# Editing a minibinder against a Paenibacillus DUF6985 protein

The target is a DUF6985 domain-containing protein from Paenibacillus.

Target sequence: MIDSTWYSQLVLEDYAYDVTEEVTFEGEYSLHIKNQQLSIHVEFIQSVANEEEIEHLTAPSIVQQQLWEHYIEHCESIQEPVLQAIFNHYQHIEEQYRQAWQIDPQDPATIEERDQSIPYIQNVNQIADYITLQGFLIGDSPSGDTYYLNFHCTWDTEHGLGVKMVNHQPVHVSSFYTAYDID

Starting binder: SFLIRQLEGKGEALANIDPGDEEALKRLARAFVRVYRLAKHSGILSEEELAEVDRLFEEFIREARERLARIRQ

Structure prediction before any mutation:
């Protein structure tokens, strides 16, 4: 379903490759999932040794493209275990977030804001109302099966929520910057 | 902001890398740049905060390049 012209629209950013030895193809993708149309930020990271390698880069690697295209083709079915993993994570952290939320007992609006942001959730399908997919990041790991999903979540707008994916299965849920500390 | 504190912490970590450890320098720089990208694309930082993010980036990269030059002597 990905048009080959979409890859040519990606921007190659080198952010000091002489120190990092990596560059990133970056762009936006309009994703349709379960009656939603989302604009997500997509990043494909590639290792490079020198400027000549950079000059020959025209698109993400074939392995990266195959992983990305499989995700796009199957995103609705892949979303099911992702929502389950996020729900399981939320059950572990919700009381800590609720206890840390600043409320004024004399101001009902502060209580309502907490309850809207950090709801008690009874089943996995309810979690979808409190998160929004924002980003997709693929490194050039040797296995070629790892990527990261980044979400906005209502209970932690400063840190967000990240999900590490291996072979299209969620293996870890943590704060948003998990995708930024791949090592 | 949390993002700025992350960048500051990684900048401080640069001094703690063993002098000859080029791989540790590369890993730290990768982590720094990844948080920098997040900060620039997050949409949650003010103009003042974005300017601070840019200053931290330039300072980190300058120091990292100096360190790399010493390793490769």
């Amino acid at each position: 379903m990905i048009d080959s012209t979409w890859y040519s629209q990606l921007v190659l950013e080198d952010y000091a490759y002489d120190v990092t030895e990596e560059v990133t193809f970056e762009g936006e993708y309009s994703l349709h999932i379960k009656n939603q149309q989302l604009s997500i930020h997509v990043e494909f990271i590639q290792s490079v040794a020198n400027e000549e390698e950079i000059e020959h880069l025209t698109a993400p690697s074939i392995v990266q493209q195959q992983l990305w295209e499989h995700y796009i083709e199957h995103c609705e079915s892949i979303q099911e275990p992702v929502l389950q993993a996020i729900f399981n994570h939320y059950q572990h952290i919700e009381e800590q977030y609720r206890q840390a939320w600043q409320i004024d007992p004399q101001d009902p609006a502060t209580i309502e804001e907490r309850d809207q942001s950090i709801p008690y959730i009874q089943n996995v399908n309810q979690i979808a109302d409190y998160i929004t997919l924002q980003g997709f990041l693929i490194g050039d790991s040797p296995s070629g099966d790892t990527y990261y999903l980044n979400f906005h979540c209502t209970w932690d707008t400063e840190h967000g929520l990240g999900v590490k994916m291996v072979n299209h299965q969620p293996v870890h849920v943590s704060s948003f910057y998990t995708a930024y500390d791949i090592d | 902001s949390f993002l700025i504190r992350q960048l500051e912490g990684k900048g401080e970590a640069l001094a703690n890398i063993d002098p000859g450890d080029e791989e540790a320098l590369k890993r730290l720089a990768r982590a720094f740049v990844r948080v920098y990208r997040l900060a620039k694309h997050s949409g949650i930082l003010s103009e003042e905060e974005l300017a601070e993010v840019d200053r931290l980036f330039e300072e980190f990269i300058r120091e990292a390049r100096e360190r790399l030059a010493r390793i490769r002597q």

All structures and binding effects described here are computed predictions, not experimental measurements.

## Round 1: p.Phe2Ile and p.Arg37Met

Binder Phe2, in helix 1, rests against target Glu158 and His159, with a backbone hydrogen bond to Glu158. Binder Arg37, in helix 2, contacts the target's Tyr15, hydrogen-bonds to Thr24 and forms salt bridges with Glu26 and Glu43.

Together, the edits are predicted to be harmless but no improvement, so the starting design remains the baseline. Ile2 preserves the phenylalanine's contacts, while Met37 keeps only target Tyr15. The arginine's polar contacts seem dispensable.

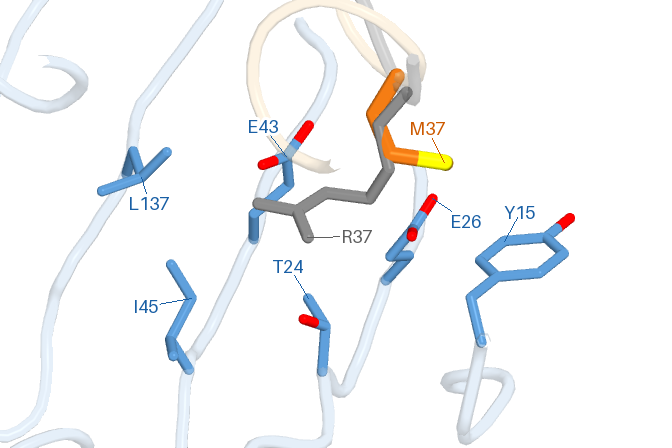
The p.Arg37Met edit near target Tyr15, Thr24, Glu26 and Glu43, with the old side chain gray, the new one orange and target residues blue. Only one of the repeated predictions is pictured each time, with dashes for its possible hydrogen bonds; only those that persist from model to model count as bonds in the text.

## Round 2: p.Arg37Ala

This edit trims the same arginine to a methyl group, and is expected to neither help nor hurt. Ala37 still touches target Tyr15. Salt bridges exposed to water often contribute little, which may explain the tolerance. The baseline stays.

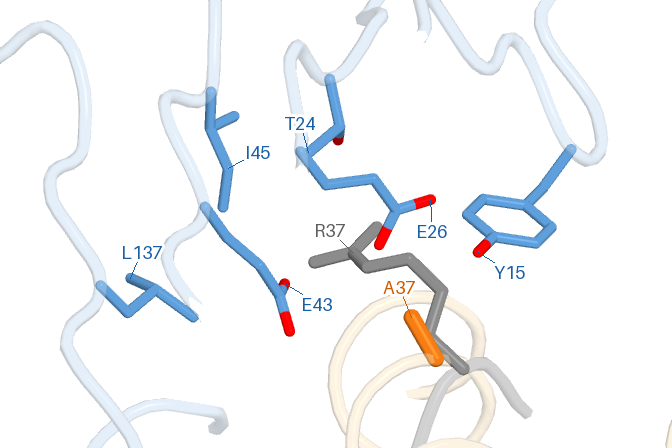
The p.Arg37Ala edit with target Tyr15, Thr24, Glu26 and Glu43.

## Round 3: p.Lys26His

Binder Lys26, in helix 2, lies against target Glu21 and forms a salt bridge with it.

Histidine here is predicted to be helpful and enters the baseline. His26 still touches Glu21, but also contacts target Val19 and hydrogen-bonds to its backbone. A compact ring anchored to the main chain probably outweighs the salt bridges lost here and at binder Arg30 and Arg72.

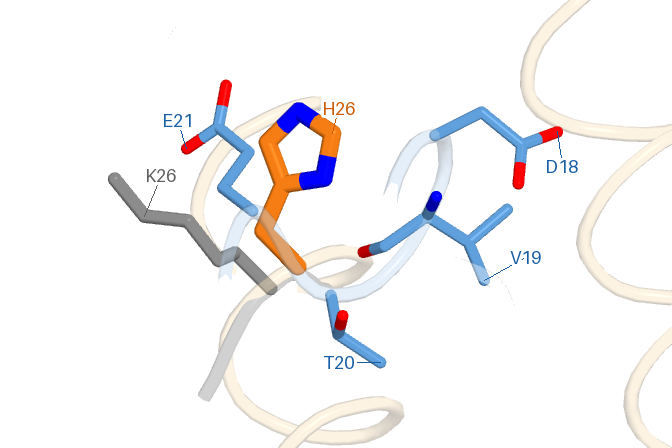
The p.Lys26His edit beside target Val19, Thr20 and Glu21.

## Round 4: p.Ala64Ile

Binder Ala64, in helix 3, sits against target Val19.

Enlarging it is expected to hurt, and the edit is dropped. Ile64 still meets Val19, but binder Val33 and Arg37 lose contact with target Tyr15. The branched side chain may wedge helix 2 out of position.

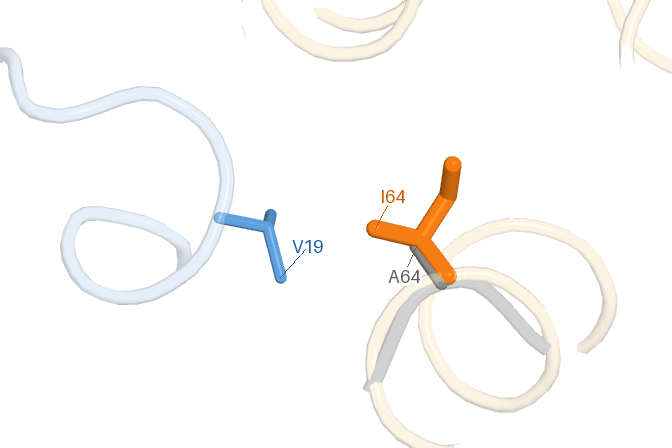
The p.Ala64Ile edit next to target Val19.

## Round 5: p.Arg30Ile and p.Arg65His

Binder Arg30, in helix 2, lies across target Thr20 and Glu22 and hydrogen-bonds to the Thr20 backbone. Binder Arg65, in helix 3, forms a salt bridge with target Asp18.

This pair is predicted to be very harmful and is discarded. Ile30 keeps the packing without the hydrogen bond, and His65 trades the salt bridge for a hydrogen bond to Asp18. Neighboring contacts with target Tyr15 and Ala16 disappear. Either substitution could be responsible.

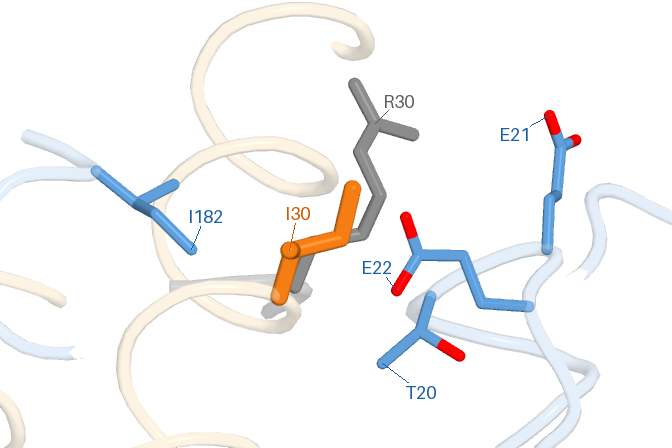
The p.Arg30Ile edit with target Thr20, Glu21 and Glu22.

## Round 6: p.Arg37Glu and p.Arg65Asn

In the current baseline, binder Arg37 touches target Tyr15 and pairs with Glu43, while binder Arg65 pairs with target Asp18.

The combination is expected to hurt, so neither edit is kept. Glu37 hydrogen-bonds to Tyr15 but brings negative charge near target Glu26 and Glu43, and Asn65 only grazes Asp18. Since neutral residues are tolerated at position 37, the likely causes are repulsion, the lost Asp18 salt bridge, or both.

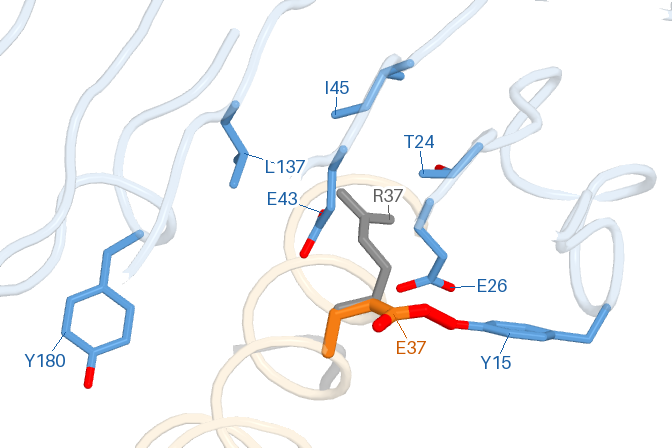
The p.Arg37Glu edit among target Tyr15, Glu26 and Glu43.

## Round 7: p.Ser42Val and p.Phe57Tyr

Neither binder Ser42, in helix 2, nor Phe57, in helix 3, touches the target consistently.

These edits are expected to help, and both join His26 in the baseline. Val42 settles against target Tyr177, while Tyr57 only brushes target Tyr15 and Ala16. A nonpolar group on an aromatic ring is a plausible source of the gain, though neither edit is tested alone.

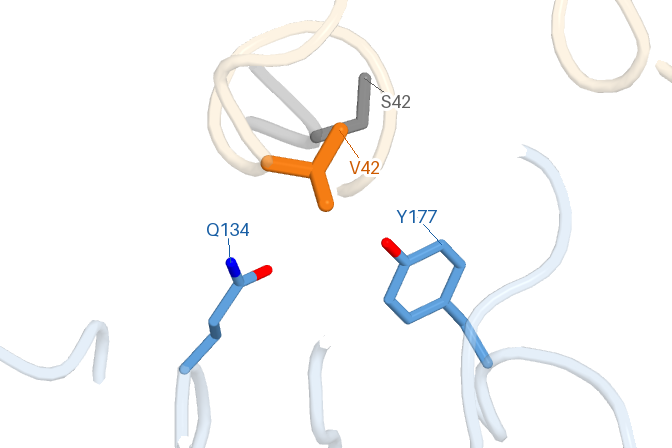
The p.Ser42Val edit near target Gln134 and Tyr177.

## Round 8: p.Gly9Arg and p.Ile17Leu

Binder Gly9, in helix 1, and Ile17, in a loop, have no stable contact with the target.

The pair is predicted to be harmless, without gain, and the baseline holds. Neither replacement engages the target, which probably explains the indifference.

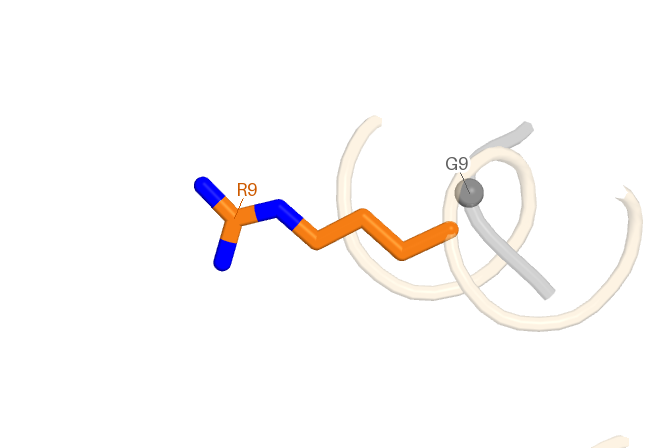
The p.Gly9Arg edit, with no target residue close enough to draw.

## Round 9: p.Ile17Leu

The binder's loop edit now comes alone, and is expected to make no real difference. Leu17 stays clear of the target, so the previous result is unlikely to conceal opposing effects. Ile17 is retained.

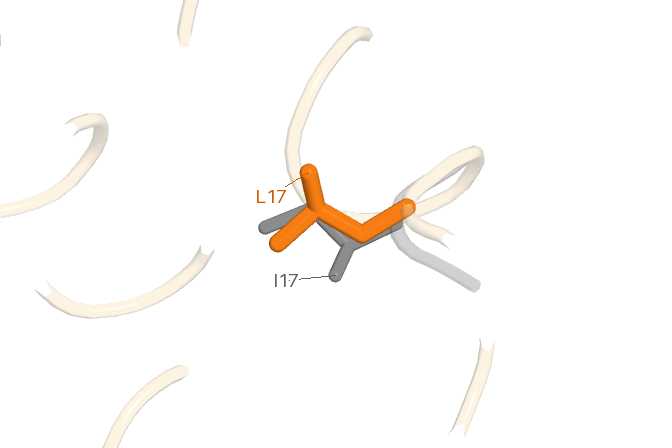
The p.Ile17Leu edit, with no target residue within drawing range.

## Round 10: p.Gln6Glu

Binder Gln6, in helix 1, makes glancing contact with target Tyr180.

Adding a negative charge is predicted to be harmless, though it does not displace the baseline. Glu6 touches Tyr180 just as lightly, suggesting that the position is too peripheral to matter much.

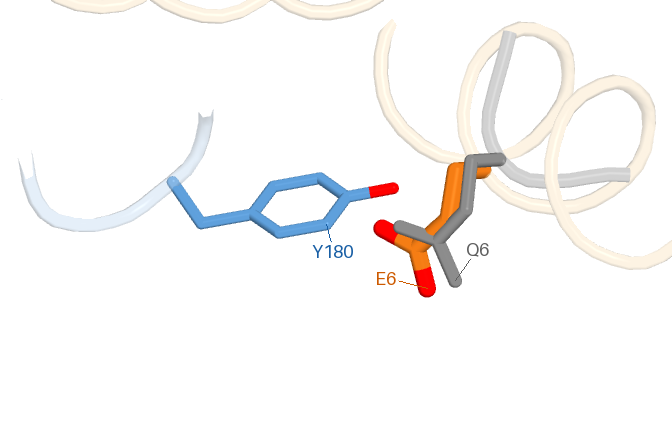
The p.Gln6Glu edit beside target Tyr180.

## Round 11: p.Leu3Lys

Binder Leu3, also in helix 1, only skims target Tyr180.

Lysine is expected to hurt and is not adopted. Lys3 just reaches target Glu158, without a salt bridge, and binder Val42 loses target Tyr177. The leucine's own target contact explains little, so it may instead help position the binder's helices.

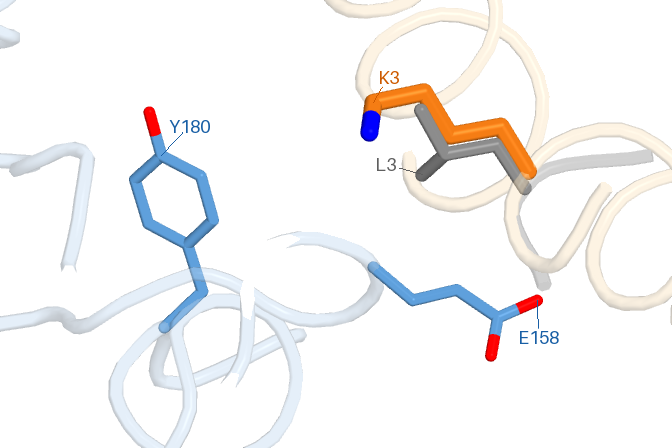
The p.Leu3Lys edit with target Glu158 and Tyr180.

## Round 12: p.Phe2Arg

Binder Phe2 now nestles against target Glu158, His159 and Tyr180, with its backbone hydrogen bond to Glu158.

The edit is predicted to be harmful, so phenylalanine stays. Arg2 keeps the backbone bond and adds a hydrogen bond to His159, but loses Tyr180. Given the tolerance of isoleucine in round 1, this site seems to prefer a nonpolar side chain despite the nearby acid.

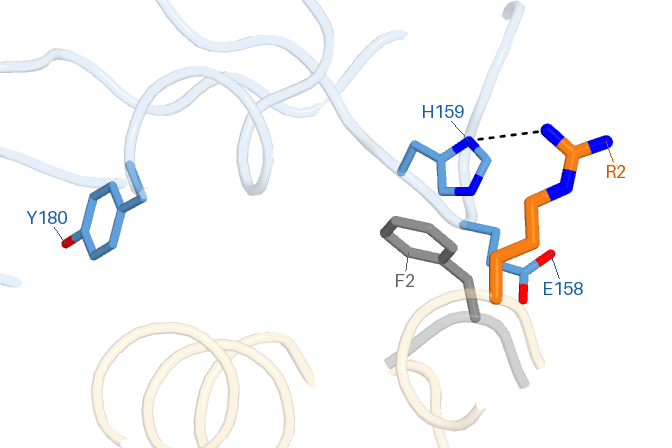
The p.Phe2Arg edit against target Glu158, His159 and Tyr180.

## Round 13: p.Ala29Met

Binder Ala29, in helix 2, is tucked against target Val19 and Thr20.

Methionine is expected to hurt badly, and the baseline stands. Met29 touches the same residues, while binder Arg37 comes away from target Thr24. The contact changes are modest for such a large penalty; most likely, the space fits little more than a methyl group.

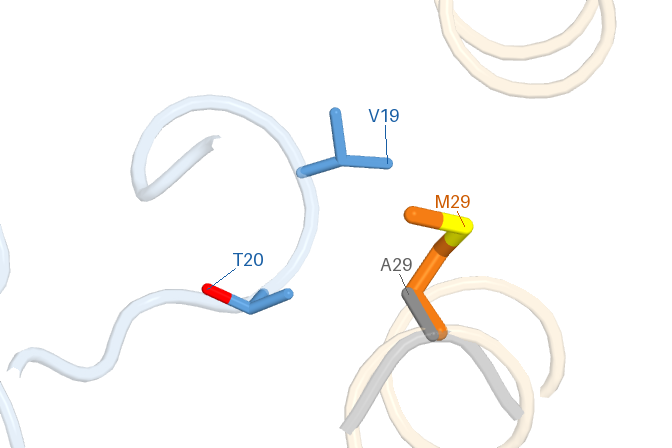
The p.Ala29Met edit facing target Val19 and Thr20.

## Round 14: p.Gln6Glu and p.Ile61Val

Binder Gln6 grazes target Tyr180, and binder Ile61, in helix 3, leans on target Ala16.

The prediction is that the pair is harmless but no better, so it is not carried forward. Glu6 sits more firmly on Tyr180 and Val61 still reaches Ala16. The isoleucine's extra carbon appears unnecessary.

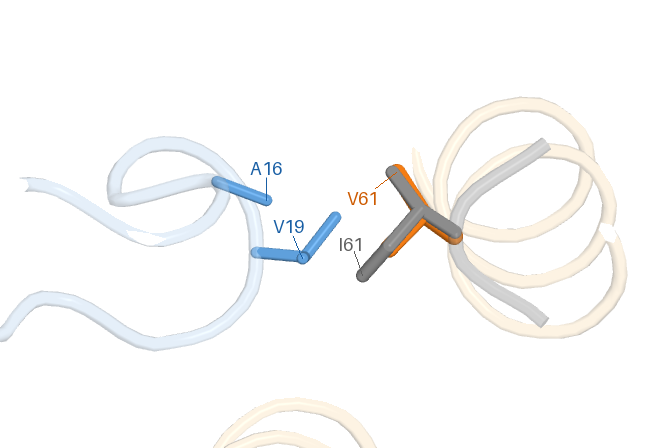
The p.Ile61Val edit near target Ala16 and Val19.

## Round 15: p.Arg30Phe

Binder Arg30 spans target Thr20 and Glu22, hydrogen-bonding to the Thr20 backbone.

This substitution is predicted to be severely harmful and is rejected. Phe30 retains only target Glu22, and binder Arg34 loses its salt bridge to that residue. Like Ile30 in round 5, phenylalanine cannot donate a side-chain hydrogen bond, which suggests that the link to Thr20 is important.

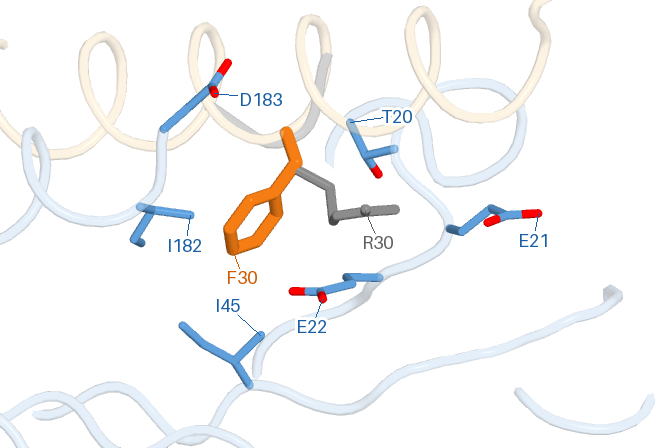
The p.Arg30Phe edit with target Thr20, Glu22 and Ile182.

## Round 16: p.Leu3Gln and p.Arg34Lys

Binder Leu3 lightly touches target Tyr180. Binder Arg34, in helix 2, forms a salt bridge with target Glu22 and rests on Ile182.

Together these are expected to hurt, leaving the baseline in place. Gln3 hydrogen-bonds to the backbone of target Glu158, but Lys34 finds no lasting partner. Lysine may lack the reach of arginine, although round 11 shows that replacing Leu3 can be costly by itself.

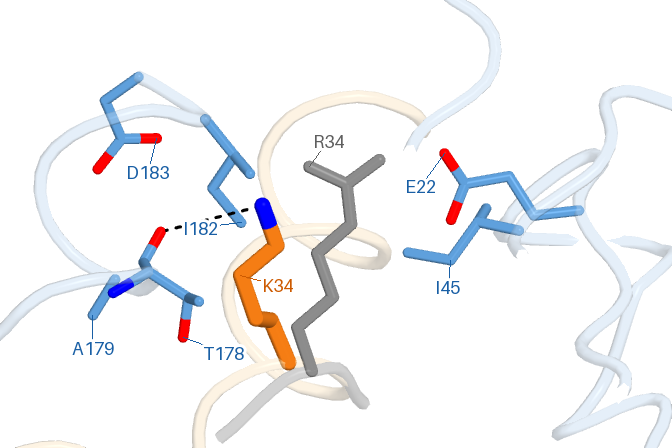
The p.Arg34Lys edit near target Glu22 and Ile182.

## Round 17: p.Leu3Met and p.Leu38Pro

Alongside binder Leu3, with its faint contact to target Tyr180, this round changes binder Leu38, which lies in helix 2 against target Tyr177 and Ala179.

The pair is predicted to be harmful and is set aside. Met3 reaches Tyr177, and Pro38 shifts to target Phe176 and Tyr180. Proline may distort the helix, consistent with binder Arg37 losing target Thr24, but the edits' effects cannot be separated.

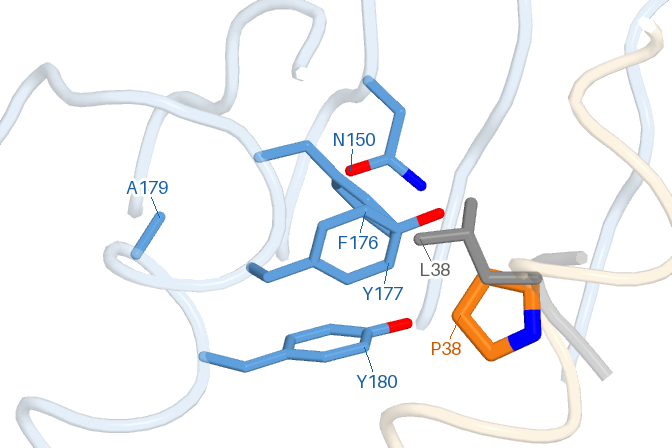
The p.Leu38Pro edit among target Phe176, Tyr177, Ala179 and Tyr180.

## What the predictions favor

The best design comes from round 7 and carries p.Lys26His, p.Ser42Val and p.Phe57Tyr. It is predicted to bind far better than the starting design, with a confidently modelled interface.

Final binder: SFLIRQLEGKGEALANIDPGDEEALHRLARAFVRVYRLAKHVGILSEEELAEVDRLYEEFIREARERLARIRQ

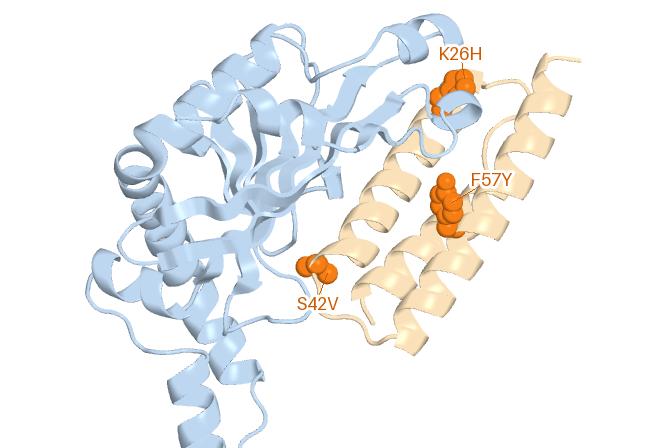
The final complex, with the target pale blue, the binder pale orange and side chains that differ from the start as orange spheres.

Binder helix 2 carries most of the interface. Against the target stretch from Val19 to Glu22, the predictions favor backbone hydrogen-bond donors, His26 and Arg30, with a small Ala29 between them. Farther along, binder Leu38 and Val42 offer nonpolar surface to target Tyr177. Binder position 37 accepts arginine, methionine or alanine, but an acid there looks risky.

On the flanking helices, the predictions favor a nonpolar residue at binder position 2, leucine at 3, isoleucine or valine at 61 and alanine at 64. Binder Arg34 and Arg65, facing target Glu22 and Asp18, are worth keeping, though that evidence comes only from paired edits, as does the case for Val42 and Tyr57. Binder positions 6, 9 and 17 tolerate the changes tried.

The things to avoid are bulk at binder positions 29 and 64, a hydrophobic replacement for Arg30, positive charge at positions 2 and 3, and probably proline within helix 2. Acidic as this target is, the predictions favor close fit and backbone hydrogen bonds over simply adding positive charge.